Q: The target is geranylgeranyl pyrophosphate synthase from Brassicaceae: MSYIITKAESVNKALDSAVPLREPLKIHEAMRYSLLAGGKRVRPVLCIAACELVGGDESTAMPAACAVEMIHTMSLIHDDLPCMDNDDLRRGKPTNHKVFGEDVAVLAGDALLSFAFEHLALATSSDVVSPVRVVRAIGELAKAIGTEGLVAGQVVDISSEGSDRWWRK

The starting design is a 78-residue minibinder: MRLSISERFEEFIDRLEEDADDPEIRAVAEFLRSNSPEIVSILESVLSLSDSSSSEEDAFVAVIKAAAYFWVGFDFFR

Structure prediction before any mutation:
């Protein structure tokens, strides 16, 4: 069994446990719909791999890996919205807003972003990773998804077809 | 002793390429190989900041730094 498939199965189990159904039900249903819809889990698997490369264990990285996937899921929900890419399908399934409405989809994305950092902070064992390092990790992740990260990544010339991207300015 | 970070990273990419029939995995492997110096530098910088006796904590920071790099660079592969 390939490395990615094995790690993706571990990630899927961790994500399912991290975001259980609970009140408010509609928001949690929407979060779970997109988060557990499948996918190759490349981004969380790479987080786990980076940890193993420097001598760490998968279990140490799993909260961070899950946080990265929650943020990725949020970006997909928001990018599919009518005001953005206006997509009705993702991987052959109805997009989040087609099932739950645009207002719930926006809120589910917001909740995933916020919960990613909550999960990173609270699910990372303080016996294994000091609180100082957890705070540093939160800062690095927040920086990566903020204007410095998004802008820097988009300015890298990757030979995309269009050039009217907002990050080029 | 052990393989270097750079050598272990190359071995990881080689393992990914066993699944390169999948276009997404192929794109990831190509991205990682093209950006290997930057990624290895990130991982090594985390280790250079640590006492060897605290490898679990340093691995956690390396995970986040690498994830940040992948998020920025990998988003264009949607």
């Amino acid at each position: 069994m390939s490395y990615i498939i094995t790690k993706a199965e571990s990630v899927n189990k961790a994500l399912d446990s991290a975001v259980p159904l609970r009140e408010p039900l509609k928001i949690h249903e929407a979060m779970r719909y997109s988060l557990l819809a499948g996918g190759k889990r490349v981004r969380p698997v790479l987080c786990i791999a980076a940890c193993e490369l420097v001598g760490g264990d998968e279990s140490t990285a799993m909260p961070a890996a899950c946080a990265v996937e929650m943020i990725h899921t949020m970006s997909l929900i928001h990018d599919d919205l009518p005001c953005m890419d206006n997509d009705d399908l993702r991987r052959g399934k109805p997009t989040n807003h087609k099932v739950f409405g645009e207002d719930v989809a926006v809120l589910a994305g917001d909740a995933l972003l916020s919960f990613a950092f909550e999960h990173l902070a609270l699910a990372t064992s303080s016996d294994v990773v000091s609180p100082v390092r957890v705070v540093r990790a939160i800062g690095e992740l927040a920086k990566a998804i903020g204007t410095e990260g998004l802008v820097a990544g988009q300015v890298v010339d990757i030979s995309s077809e269009g050039s009217d991207r907002w990050w080029r300015k | 002793m052990r393989l270097s970070i750079s050598e272990r990273f190359e071995e990881f990419i080689d393992r990914l390429e066993e699944d390169a029939d999948d276009p997404e995995i192929r794109a990831v492997a190509e991205f990682l190989r093209s950006n290997s110096p930057e990624i290895v530098s990130i991982l090594e910088s985390v280790l250079s900041l640590s006492d060897s006796s605290s490898s679990e904590e340093d691995a956690f920071v390396a995970v986040i730094k690498a994830a940040a790099y992948f998020w920025v660079g990998f988003d264009f592969f949607r």

Where do they meet?

A: On a mostly helical, largely hydrophobic target surface, including Leu46 to Val54 and Leu120 to Ile145, with charged residues such as Arg43 and Arg133. The binder's third helix supplies much of the contact. Every structure and outcome here is computed, not measured.

Q: Each trial changes the incumbent, the best binder so far. What do Phe12→Leu, Val28→Ile and Val72→Arg do?

A: Predicted affinity is about the same. In the first helix, Leu12 keeps target Tyr3 and Ala49 but loses Leu46, as does Ile28 in the second. Arg72 trades target Gly149 for Lys143, a like charge. The starting design remains the incumbent.

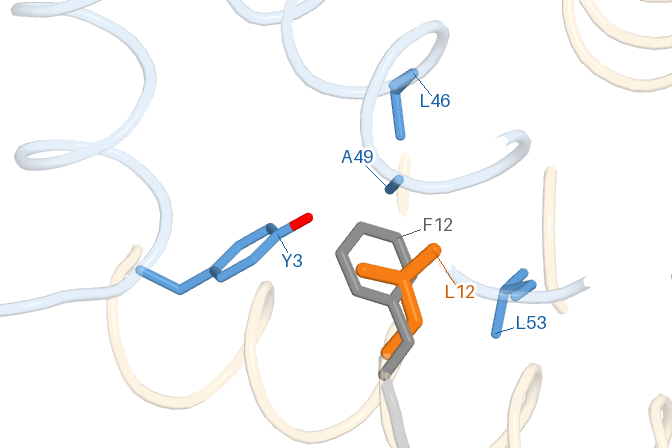
Phe12→Leu near target Tyr3, Leu46, Ala49 and Leu53, with the old side chain gray, the new orange and target residues blue. Only one of the repeated predictions is pictured each time, with dashes for its possible hydrogen bonds; the description keeps to bonds found in a majority of the models.

Q: What about Ile25→Lys, Glu56→Ile and Phe76→Tyr?

A: The variant is expected to be a much weaker binder, with no reliable placement. Binder Ile25 originally rests on target Ile4, so a charge there may be costly, though the changes cannot be separated.

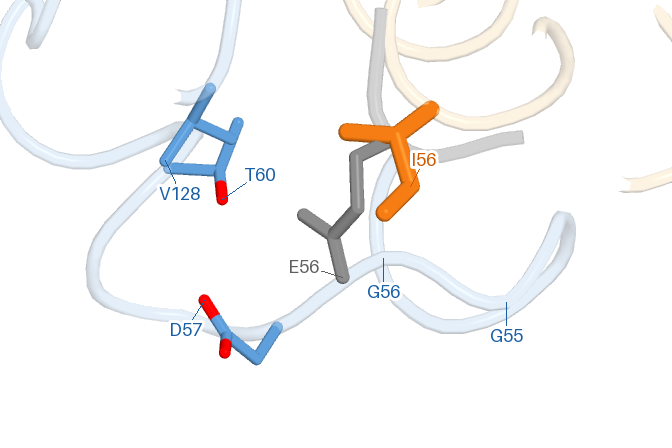
Glu56→Ile near target Gly55, Gly56, Asp57, Thr60 and Val128.

Q: And Arg8→Val, Phe60→Gln and Lys65→Asn?

A: The calculation strongly disfavors them and leaves the pose uncertain. In the incumbent, Arg8 hydrogen-bonds to target Leu53's backbone, Lys65 lies against target Glu140, and Phe60 nestles among target Leu120, Val129, Val134 and Ala137. Polar glutamine plausibly suits that greasy pocket poorly.

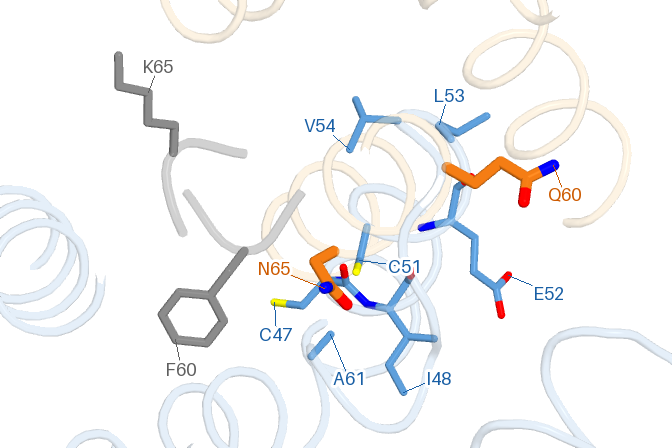
Phe60→Gln and Lys65→Asn laid onto the incumbent's pose, with target residues including Cys47, Cys51, Val54 and Ala61.

Q: How do Leu43→Pro and Glu56→Val fare?

A: They are expected to hurt badly, and no dependable pose emerges. Binder Leu43 normally leans on target Val54, and proline may disrupt its helix. Any benefit from removing binder Glu56's charge beside target Asp57 is hidden.

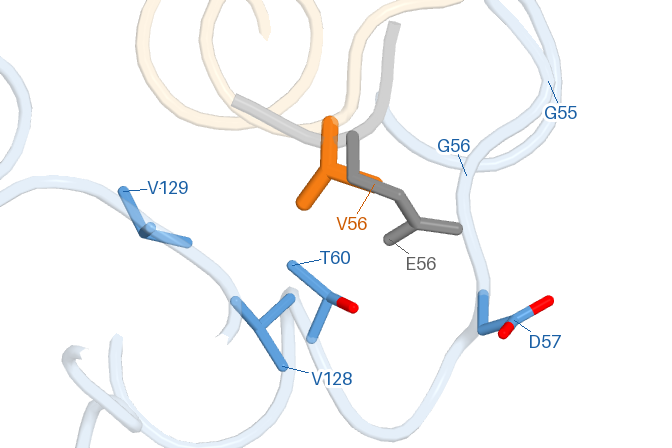
Glu56→Val near target Gly56, Asp57, Thr60 and Val128.

Q: What comes of Leu49→Gln, Phe70→Leu and Phe76→Tyr?

A: The variant matches the incumbent in silico and does not replace it. Leu70 preserves the packing on target Leu46. Gln49 and Tyr76, at positions previously without steady contact, only graze the target.

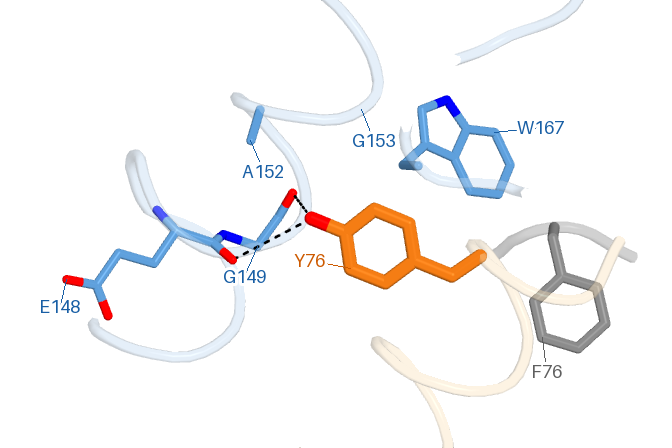
Phe76→Tyr near target Glu148, Gly149, Gly153 and Trp167, with the old binder laid onto the new pose.

Q: What about Arg8→His, Glu57→Tyr and Phe60→Trp?

A: Predicted affinity is far lower, and the placement is doubtful. Tyrosine cannot reproduce binder Glu57's salt bridge to target Arg133, and tryptophan may overfill the pocket holding binder Phe60. Neither cause is isolated.

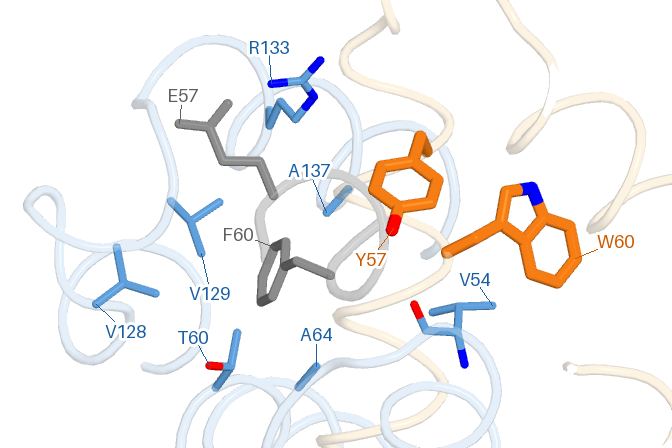
Phe60→Trp and Glu57→Tyr laid onto the incumbent's pose, near target Thr60, Val129, Arg133 and Ala137.

Q: And Arg8→Asn, Asp58→Glu and Phe74→Asp?

A: This variant underperforms in silico, without a trustworthy pose. Glu58 retains the charge that pairs with target Arg133. However, Asn8 may be too short to reach target Leu53, and Asp74 removes a ring lying against target Arg43.

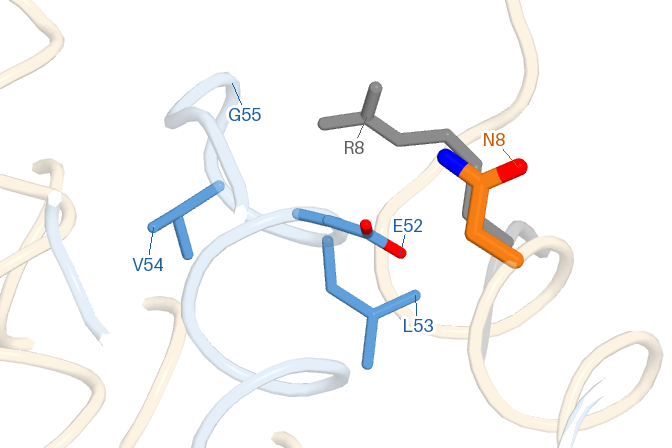
Arg8→Asn near target Glu52, Leu53, Val54 and Gly55.

Q: What do Val28→Ile and Leu32→Asn do?

A: The calculation has no real preference, so the incumbent stays. Ile28 keeps target Val42 but loses Leu46, which binder position 32 only brushes before and after. The pose shifts, with gains and losses elsewhere that apparently balance.

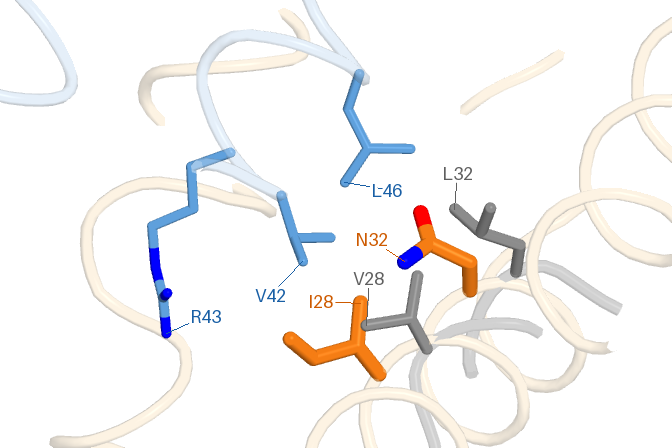
Val28→Ile and Leu32→Asn near target Val42, Arg43 and Leu46.

Q: How about Leu16→Ile and Val63→Ala?

A: Predicted affinity is much higher, and this becomes the incumbent. Ile16 still meets target Ile4. In the third helix, Val63 presses on target Cys47, Ala50, Cys51 and Ala61, whereas Ala63 packs against Cys47. The smaller side chain may let the helix seat better. Binder Glu56 and Glu57 gain hydrogen bonds to target Asp57's backbone and Ser130 respectively, while the salt bridges to target Arg133 disappear.

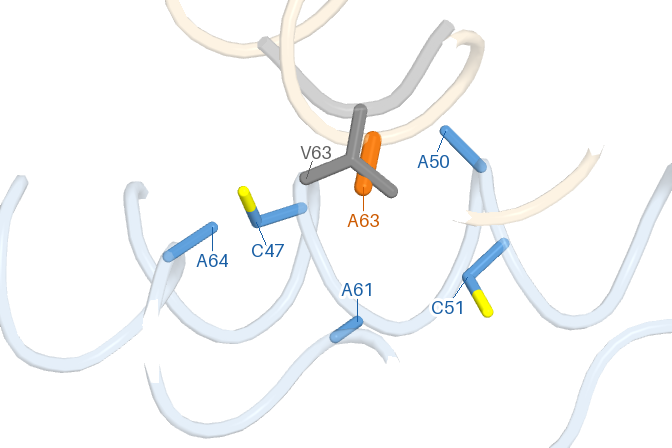
Val63→Ala near target Cys47, Ala50, Cys51, Ala61 and Ala64.

Q: What follows from Ile25→Pro, Phe60→Glu and Ile64→Ala?

A: Expect a far weaker binder, with no credible pose. Proline enters a helix that contacts target Ile4 and Lys40, glutamate puts charge in a hydrophobic pocket, and alanine shortens the side chain against target Leu120 and Ala137. Any could be responsible.

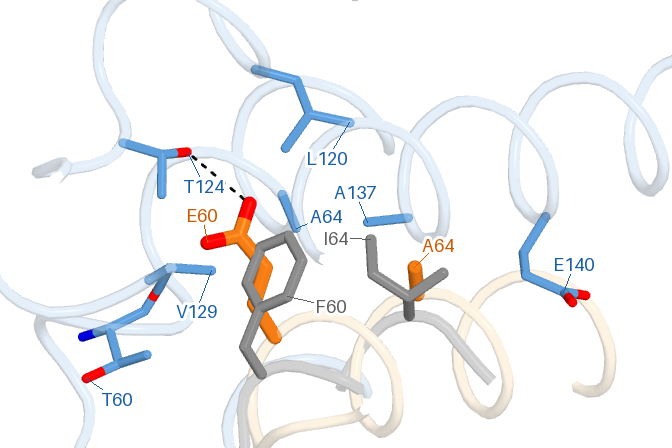
Phe60→Glu and Ile64→Ala near target Leu120, Thr124, Val129 and Ala137.

Q: And Leu47→Val, Asp58→Val and Phe76→Arg?

A: Together they are expected to help, and all are carried forward. Val47 maintains contact with target Val54, and Val58 now packs there too, a likely better match than aspartate. Arg76, unlike the phenylalanine, engages steadily, hydrogen-bonding to target Glu148's backbone and resting on Gly149.

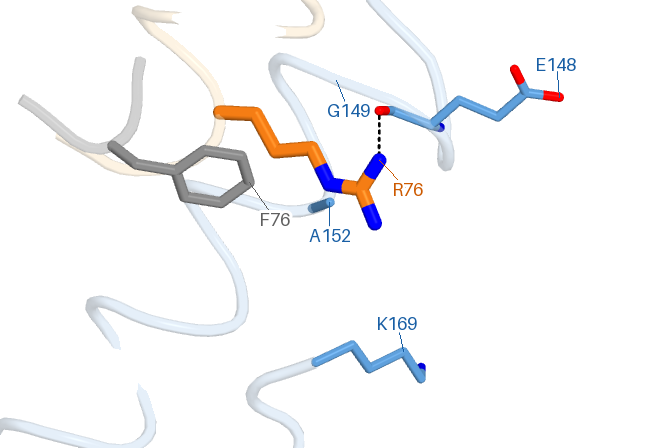
Phe76→Arg near target Glu148, Gly149, Ala152 and Lys169, with the old binder laid onto the new pose.

Q: What about Ala59→Gly, Ala66→Phe and Trp71→Ile?

A: The variant outperforms the incumbent in silico and takes its place. Phe66 covers target Leu46 and Ala50, which alanine scarcely reaches. Ile71 keeps target Ala144 and Ile145 while surrendering tryptophan's wider contacts, and Gly59 loosens from target Cys51. Bulk may be better placed this way, but the credit belongs to the set.

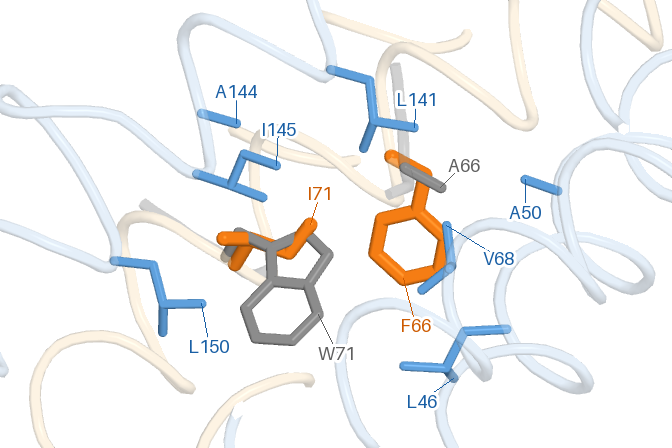
Trp71→Ile and Ala66→Phe near target Leu46, Ala50, Ala144 and Ile145.

Q: How do Ile16→Leu and Ser55→Pro compare?

A: Predicted affinity hardly moves, and neither is kept. Leu16 still packs on target Ile4, while Pro55, like serine, skims target Gly55 and Gly56. Since leucine returns without evident cost, Val63→Ala probably drives the earlier gain.

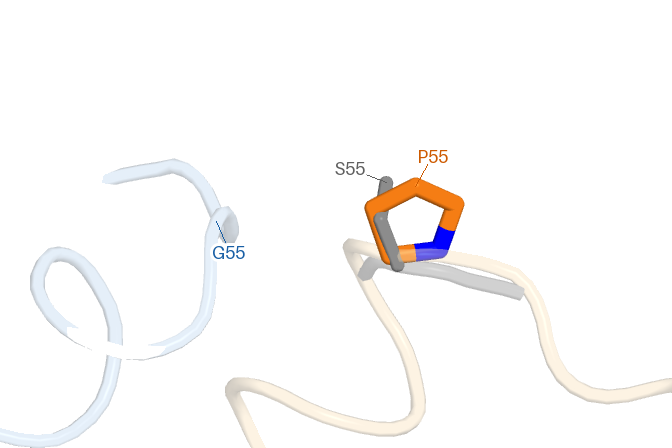
Ser55→Pro beside target Gly55.

Q: And Phe12→Leu with Asp19→His?

A: They are expected neither to help nor to hurt, so the incumbent stands. Leu12 again gives up target Leu46. His19 preserves the hydrogen bond to target Ser2 and adds packing on target Ile4 and Ile5, while binder Ile25 moves from target Ile4 to Val42.

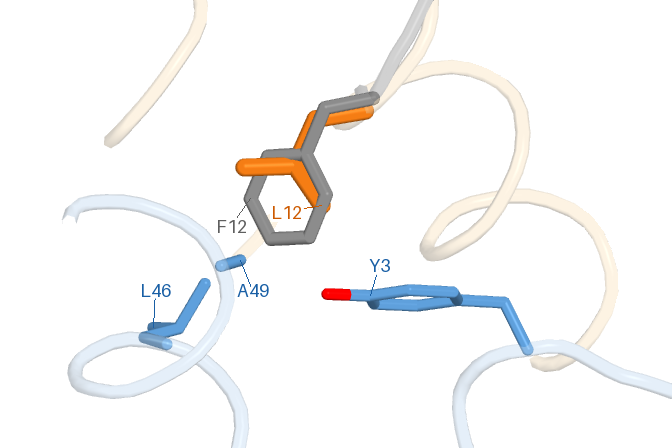
Phe12→Leu near target Tyr3, Leu46 and Ala49.

Q: What do Phe70→Leu and Arg76→Lys do?

A: The calculation disfavors the pair. Leu70 retains target Arg43 and Leu46, but Lys76 loses arginine's hold on target Glu148 and Gly149. Binder Glu24 also loses its salt bridge to target Arg43. Leu70 appears earlier in a neutral trial, so lysine is the likelier cause, suggesting charge alone is insufficient there.

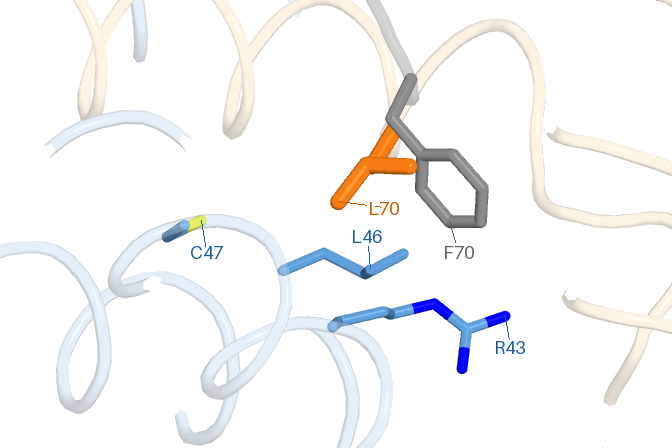
Phe70→Leu near target Arg43, Leu46 and Cys47.

Q: What about Arg8→Lys, Val61→Asp and Val72→Ser?

A: The variant is expected to bind about as well, and is not adopted. Lys8 preserves the hydrogen bond to target Leu53's backbone. Asp61 exchanges packing on target Arg133 for a salt bridge, and Ser72 largely withdraws from target Ala144.

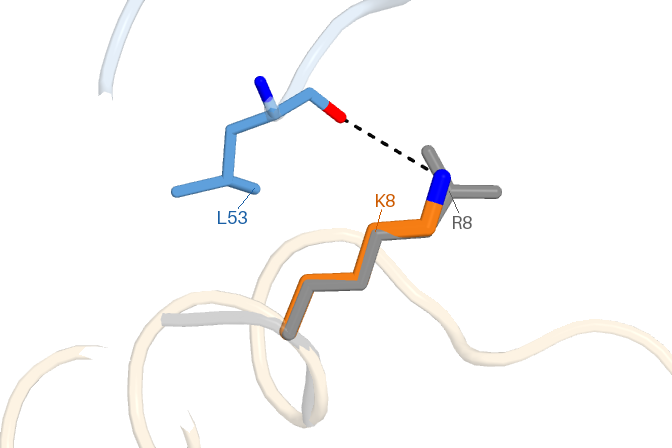
Arg8→Lys beside target Leu53.

Q: And Arg8→Lys with Leu43→Phe?

A: In silico it is a draw, leaving the incumbent in place. Lys8 again stands in for arginine. Phe43 extends from target Val54 onto Ala50 and Leu53, while binder Ile5 loses target Val54. The broader packing brings no evident gain.

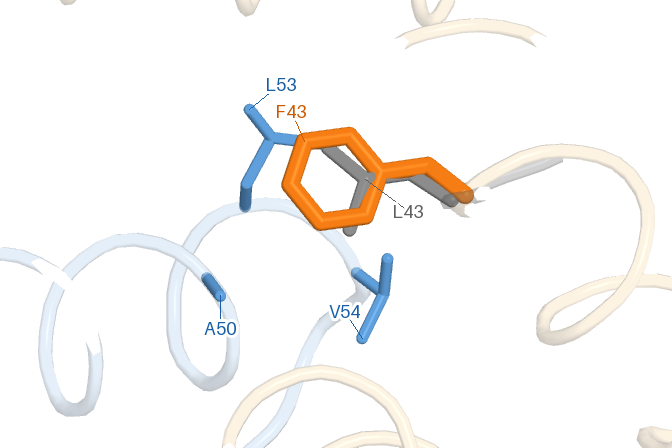
Leu43→Phe near target Ala50, Leu53 and Val54.

Q: Which design is best overall?

A: The one combining Leu16→Ile, Leu47→Val, Asp58→Val, Ala59→Gly, Val63→Ala, Ala66→Phe, Trp71→Ile and Phe76→Arg. Its predicted affinity is far higher than the starting design's, and its interface is confidently modelled.

Its sequence is: MRLSISERFEEFIDRIEEDADDPEIRAVAEFLRSNSPEIVSILESVVSLSDSSSSEEVGFVAAIKFAAYFIVGFDRFR

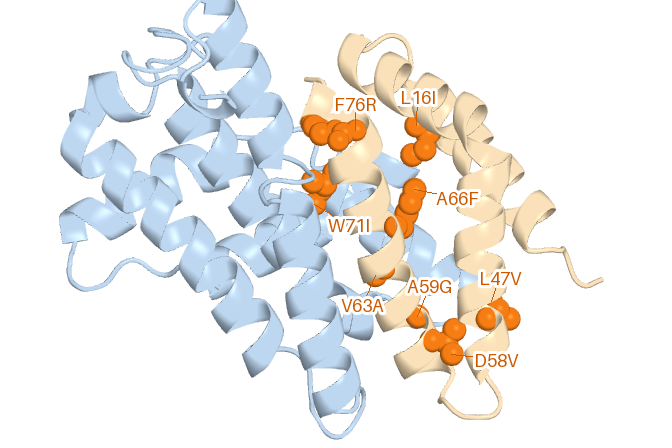
The final complex, with the target pale blue, the binder pale orange and side chains differing from the start as orange spheres.

Q: What does this target want from a binder?

A: The predictions favor a hydrophobic third helix with carefully placed bulk. That means binder Phe60 and Ile64 near target Leu120 and Ala137, small Ala63 against target Cys47, Phe66 over target Leu46 and Ala50, and Ile71 on target Ala144 and Ile145. Nonpolar side chains at binder positions 43, 47 and 58 surround target Val54, and those at 16 and 25 cover target Ile4.

For polar contacts, they favor arginine or lysine at binder position 8, reaching target Leu53's backbone, and arginine at 76, reaching target Glu148's backbone. Salt bridges to target Arg133 appear dispensable.

They argue against replacing binder Phe60, putting proline at 25 or 43, introducing charge at 25, or shortening the side chain at 8. Those cautions come from combined changes with uncertain poses, so each remains an inference.